# Reading a minibinder interface, side chain by side chain

The surface covered here is a patchwork of strand edges, loops and nonpolar side chains, mostly near the N-terminus of a putative restriction endonuclease domain-containing protein from the Terrabacteria group. An 81-residue minibinder lays its first helix and last strand across it.

Target: MVRPYRFSLEEFLKLPLPERGVELLEGEIYQMAPIGPRHAYAVNRWNRVFSSLPEVFVQVQGPLALPPDTYLEPDLALLRPGDYRERLPRPEDVLLVVEVADASLDYDLTKKVPLYAKAGVPEVWVQDLLGGKLLLFRTPEEDHYREQIWVRPGERVSPLAFPEAFLEVPW

Starting binder: GEKKRLNVKLKVKNGQELEVDPETAQIAKAILEYFGVEIEIIERDGKTFVRPKGEVTEEKEELEIEIVESESDPRILKLRR

Co-folded model of the target and the binder:
């Protein structure tokens, strides 16, 4: 009988995969489309915005391990200070994940956000580049976030971990 | 607009080729070699193909990579065994 195989995180990490653009979602391997210039610009602008925050490691398009069977590459992750050369970031290291969505909005909202919630990631932002809005997800509960807050152009936003940092959303 | 799914299957058989883009070829190779099927990637006329390298046992011929894609979702590489 032929049936789907589901990879564990440990198995996935042993595969000689491309350097990036491959995610593992609950045991299934996903290949991301190449990013475009609008996506890349927004990610770089977020990196600059976050560079003023104290006591945080800003990871850009790097790994996040969600045991036992999930491995994601968030566009940005604000991590607690640490030496991430020696180990992969895990949910307890994460203060905030930011996903920049152009063509990927449905994937981010229906696949990745629930996984972040299941892992206990405290806050996720999804930037809808085409719709011109930023969605904040807070207070993880099971596979969803109890709070969903919409931020419009021109409004400022603060990560939960940095309540006095009023950031301008780059568009 | 209707979403359409394109399912392409690479069956692990001697002499079988599947045309894929280079990154998909690398992923498929990584998956199948983890299960003991040596895979070669062939570049021919600007196109990339994957196929088993050498003889494949009857046990390994039941392995299959299904490539699932749609206009709005990332490509999924599903191993079936």
């Amino acid at each position: 009988m032929v049936r789907p195989y589901r990879f564990s995180l440990e198995e996935f990490l042993k595969l000689p995969l491309p350097e990036r653009g491959v995610e593992l979602l609950e045991g299934e391997i996903y290949q991301m489309a190449p990013i475009g210039p609008r996506h890349a610009y927004a990610v770089n602008r977020w990196n600059r915005v976050f560079s003023s925050l104290p006591e945080v490691f800003v990871q850009v398009q790097g790994p996040l391990a969600l045991p036992p069977d999930t491995y994601l590459e968030p566009d940005l992750a604000l991590l607690r200070p640490g030496d991430y050369r020696e180990r992969l970031p895990r949910p307890e290291d994460v203060l905030l994940v930011v996903e920049v969505a152009d063509a990927s909005l449905d994937y981010d909202l229906t696949k990745k956000v629930p996984l972040y919630a299941k892992a206990g990631v405290p806050e996720v932002w999804v930037q809808d580049l085409l719709g011109g809005k930023l969605l904040l997800f807070r207070t993880p509960e099971e596979d969803h976030y109890r709070e969903q807050i919409w931020v419009r152009p021109g409004e400022r936003v603060s990560p939960l971990a940095f309540p006095e940092a009023f950031l301008e959303v780059p568009w | 607009g209707e979403k359409k799914r394109l399912n392409v299957k690479l069956k692990v058989k001697n002499g079988q080729e599947l045309e894929v883009d280079p990154e998909t070829a690398q992923i498929a190779k990584a998956i199948l070699e983890y299960f003991g099927v040596e895979i070669e990637i062939i570049e021919r006329d600007g196109k990339t193909f994957v196929r088993p390298k050498g003889e494949v046992t009857e046990e390994k011929e039941e392995l299959e990579i299904e490539i699932v894609e749609s206009e709005s979702d990332p490509r999924i590489l599903k191993l079936r065994r």

All structures and binding changes below come from computation, and no experiment has checked them. Each mutant is made from, and compared with, the reference, meaning the best design so far. Replacements are always in the binder.

## The helix face and the C-terminal end

Problem. Binder I27 rests on target L17, P18, V22 and Q31, and binder I31 on target F7 and I29. E23 grazes the target, while R81 contacts target R3 and Y5. What does E23T/I27T/I31V/R81E do?

Solution. Computed binding goes down sharply, and the binder shifts. T27 keeps L17 and hydrogen-bonds to Q31, but V31 hardly reaches its partners and E81 has none. Lost nonpolar packing is a plausible cause, though no replacement is isolated.

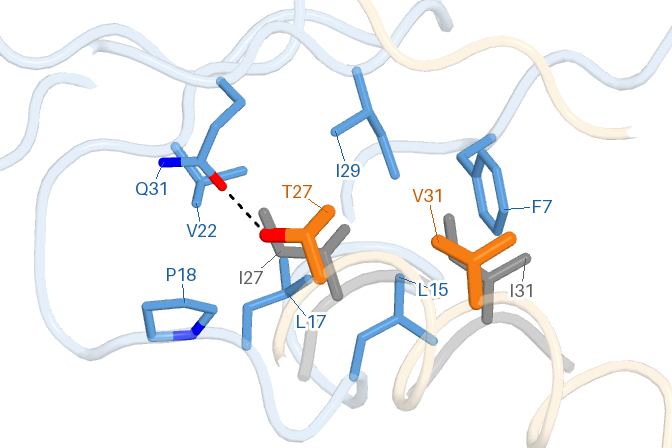
I27T/I31V near target F7, L17, V22 and I29, with old side chains gray, new ones orange and target residues blue. Each close-up shows one of several predicted models, with close polar atoms joined by dashes; only those that persist from model to model count as bonds in the text.

Problem. Near the end of the binder's strand, R80 lies against target V2 and R3. How does R80Y fare?

Solution. The modelled interaction gets much stronger, and this mutant becomes the reference. Y80 adds target P4, which binder K78 now touches too, although R81 loses its backbone hydrogen bond. An uncharged ring probably suits this valine and proline surface better.

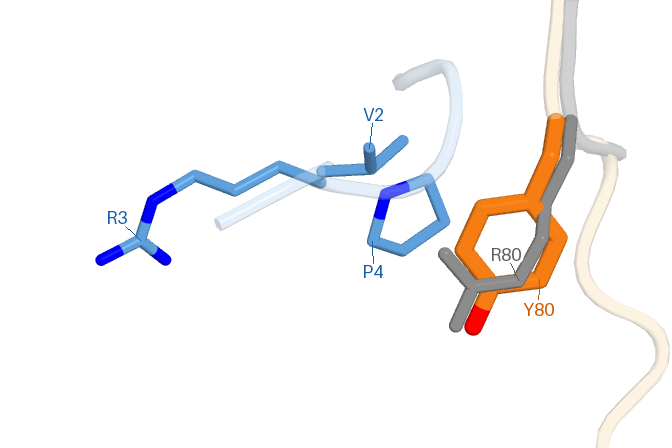
R80Y beside target V2, R3 and P4.

Problem. Binder Y80 now spans target V2, R3 and P4. What follows from Y80A?

Solution. The predicted effect is strongly negative. Alanine reaches only V2, and the return of R81's backbone bond does not compensate. Simply removing arginine therefore seems insufficient to explain tyrosine's advantage.

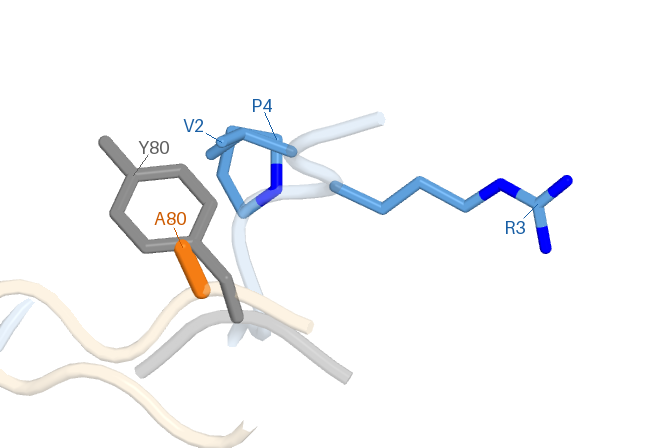
Y80A beside target V2, R3 and P4.

Problem. Binder Y34 touches target L15 and hydrogen-bonds to E11, while K78, Y80 and R81 cover target V2 through Y5. What about Y34W/K78I/Y80P/R81E?

Solution. Computed binding falls a long way, with a shift in position. W34 touches F7 but loses the hydrogen bond, P80 meets only Y5, and I78 and E81 make no lasting contact. Uncovering the target's N-terminus likely contributes.

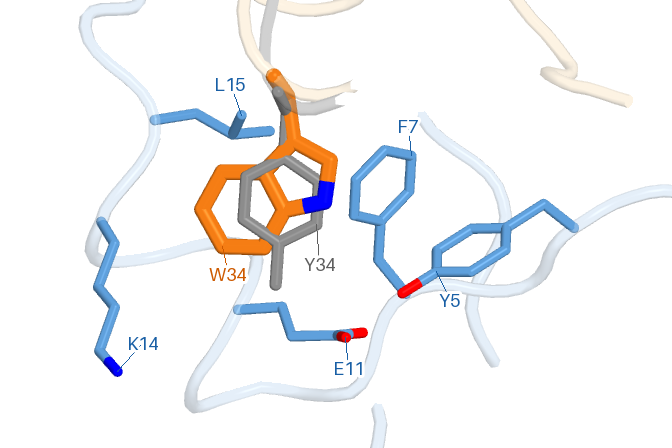
Y34W among target F7, E11 and L15.

## The paired strand and the neighboring helix

Problem. Binder L79 lies against target Y5 and forms a backbone hydrogen bond with it. Does L79M matter?

Solution. Predicted binding is essentially unchanged, so L79 stays. Methionine preserves both contacts, as might be expected of a similarly sized nonpolar residue.

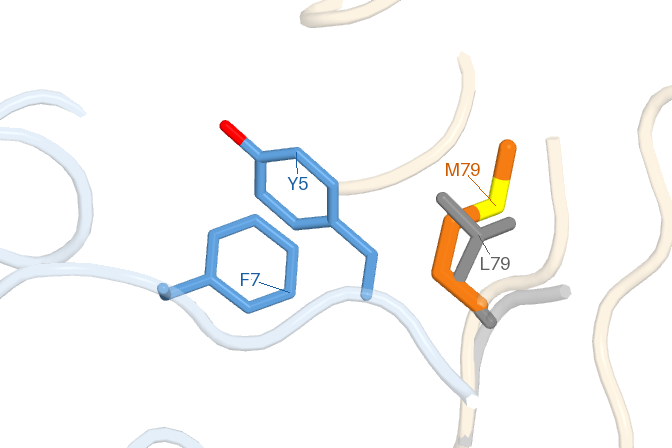
L79M near target Y5 and F7.

Problem. On the helix, binder T24 hydrogen-bonds to target Q31. What is the effect of T24Q?

Solution. It is predicted to destabilize the complex greatly. Q24 only brushes Q31. Glutamine can form hydrogen bonds, but it is probably too long to place its amide where the hydroxyl sat.

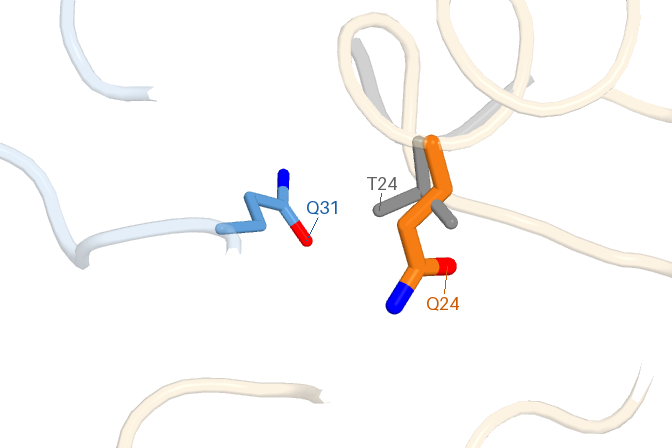
T24Q beside target Q31.

Problem. Binder T24, I27 and R75 all meet target Q31, and L79 pairs with target Y5. How does T24Y/I27W/R75L/L79V compare?

Solution. The predicted effect is severely negative, and the binder cannot be placed reliably. Two large rings may crowd the space around Q31, but there are no trustworthy contacts to confirm this.

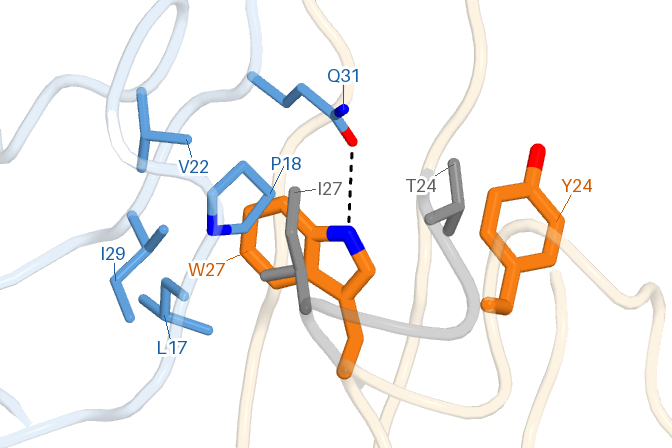
I27W/T24Y near target L17, P18, V22 and Q31.

Problem. Binder T24 bonds to target Q31, D73 sits near the like-charged target D106, and R75 and L77 pair with the backbones of target Q31 and I29. What happens with T24S/D73N/R75K/L77F?

Solution. Computed binding holds level, and the reference stands. Serine keeps the hydrogen bond, the strand pairing survives, and F77 adds contact with Q31. Removing the like charge brings no net gain in this combination.

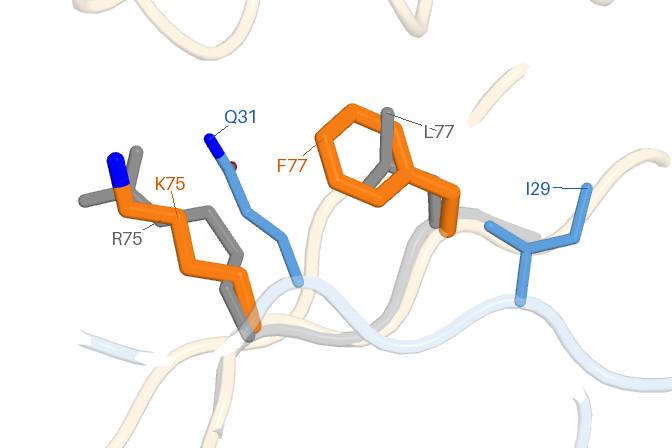
R75K/L77F beside target I29 and Q31.

Problem. Binder I31 nestles against target F7 and I29. Where does I31H lead?

Solution. The modelled interaction gets far weaker, with no dependable placement. A polar, flat ring presumably fits poorly between these hydrophobic partners.

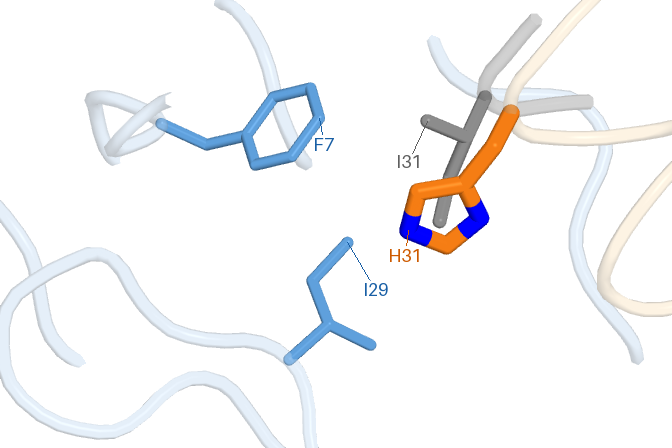
I31H near target F7 and I29.

Problem. Binder L77 hydrogen-bonds to target I29, backbone to backbone. What does L77I change?

Solution. The predicted effect is neutral, and leucine remains. I77 keeps the bond and touches Q31, while binder K3 forms a salt bridge with target D106. The backbone seems to matter more here than the exact nonpolar shape.

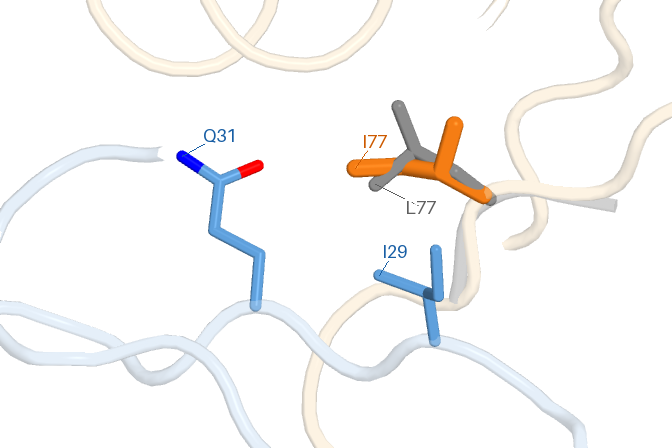
L77I beside target I29 and Q31.

## The flanks of the interface

Problem. Binder E23 skims target P18 and Q31, A30 touches target P16, F35 covers target Y5 and F7, and L77 pairs with target I29. What comes of E23K/A30L/F35Y/L77K?

Solution. Computed binding drops steeply, and the binding position becomes uncertain. Extra bulk at 30 or 35, or charge at 77, could be responsible, but their effects cannot be separated.

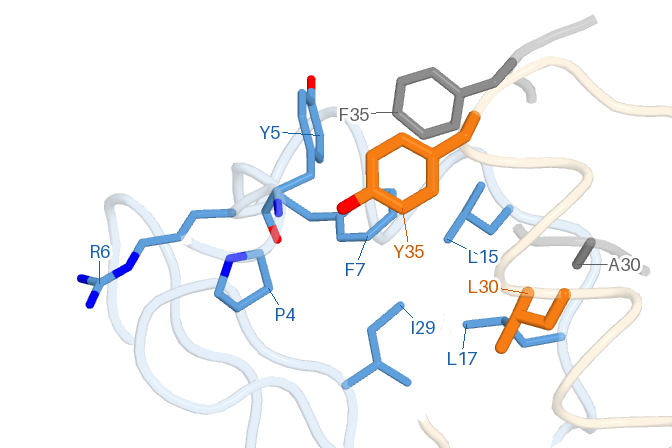
F35Y/A30L near target Y5, F7 and L17, with the mutant laid onto the reference's pose.

Problem. Binder D73 neighbors target D106, P74 sits against target Y30, M32 and Y107, and L79 and Y80 cover the target's N-terminal stretch. What of D73N/P74L/L79E/Y80F?

Solution. The modelled interaction weakens drastically. The binder lands differently, and none of the four new residues holds a stable contact. Losing proline's shape or placing a charge beside Y5 might explain it.

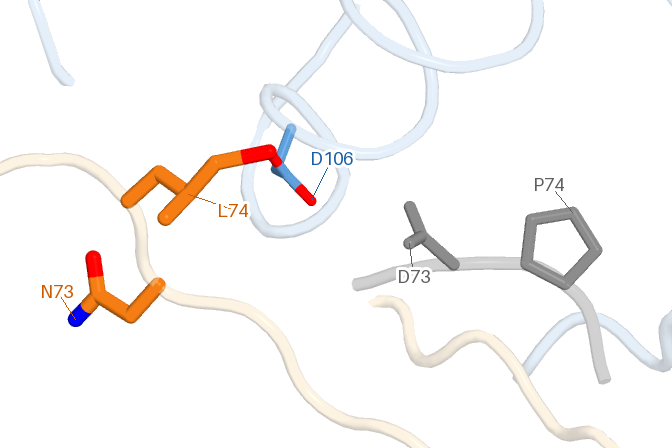
P74L/D73N with target D106, the old binder laid onto the new pose.

Problem. Binder K4 makes no lasting contact, E23 grazes target P18 and Q31, K78 touches target P4, and L79 lies on target Y5. How does K4I/E23K/K78R/L79I fare?

Solution. It is predicted to stabilize the complex, and all four replacements enter the reference. K23 lies along P18, G21 and Q31 and hydrogen-bonds to the backbone of target R20. R78 adds a salt bridge with target E28, I79 packs against target F7, and I4 stays out of contact. The new polar links probably help, though the credit belongs to the group.

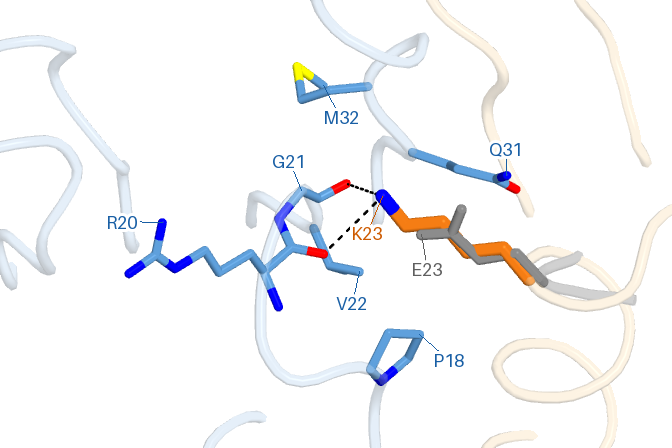
E23K among target P18, R20, G21 and Q31.

Problem. Binder Y80 still covers target V2, R3 and P4. What does Y80K do?

Solution. Computed binding goes down heavily. K80 scarcely meets V2 and R3, and binder R81 loses target Y5. A flexible, charged chain again appears a poor substitute for the ring.

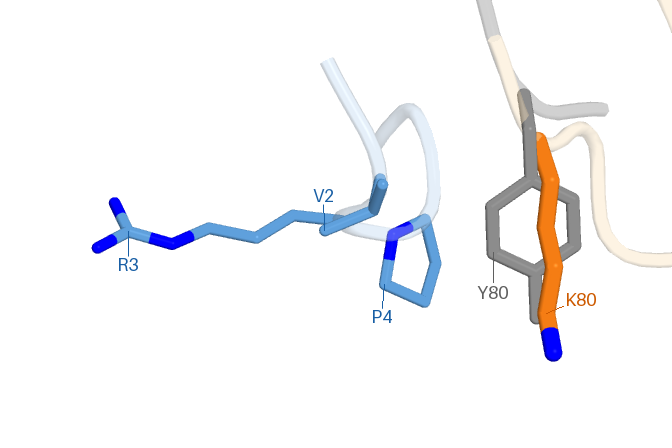
Y80K beside target V2, R3 and P4.

Problem. Binder I27 sits on the patch around target L17, Y34 bonds to target E11, F35 covers target Y5 and F7, and Y80 rests on target V2 through P4. What about I27V/Y34F/F35Q/Y80N?

Solution. The predicted effect is very negative, leaving no credible arrangement. Each replacement trims an interface side chain, so the losses may accumulate.

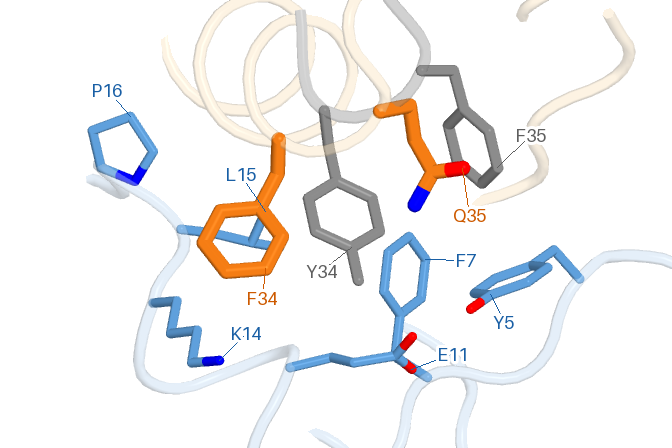
Y34F/F35Q near target Y5, F7 and E11, with the mutant laid onto the reference's pose.

Problem. Binder K11 has no regular partner, K23 bonds to target R20, S72 touches target D106, and L77 pairs with target I29. How does K11F/K23L/S72T/L77F compare?

Solution. The modelled interaction gets weaker, and the reference is retained. F77 gains packing, but T72 leaves D106, and L23 loses G21 and the bond to R20. That missing bond is a reasonable suspect, though untested alone.

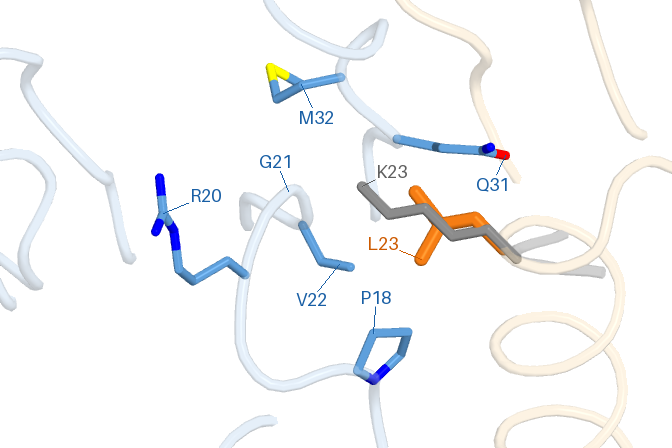
K23L among target P18, R20, G21 and Q31.

## What the target wants

The best design carries K4I/E23K/K78R/L79I/R80Y and is predicted to bind far more strongly than the starting binder.

Final binder: GEKIRLNVKLKVKNGQELEVDPKTAQIAKAILEYFGVEIEIIERDGKTFVRPKGEVTEEKEELEIEIVESESDPRILRIYR

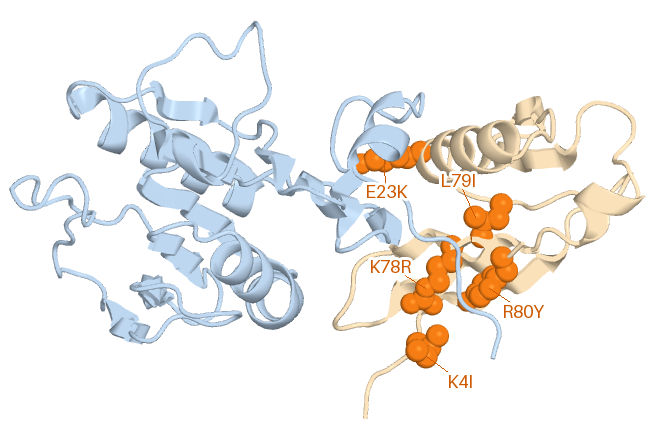
The final complex, target pale blue and binder pale orange, with side chains that differ from the start as orange spheres.

On the binder's helix, the predictions favor a short hydroxyl side chain at 24 for target Q31 and a hydrophobic one at 31 for target F7 and I29. I27, Y34 and F35 complete this face, although each was changed only in combination.

Along the strand, the predictions favor backbone pairing at 75, 77 and 79, with some freedom among nonpolar residues at the latter two. The clearest preference is tyrosine at 80, over target V2, R3 and P4. With less certainty, they also favor K23 for the target's R20 backbone and R78 for target E28.

The replacements to avoid, by these predictions, are glutamine at 24, histidine at 31, and small or positively charged residues at 80.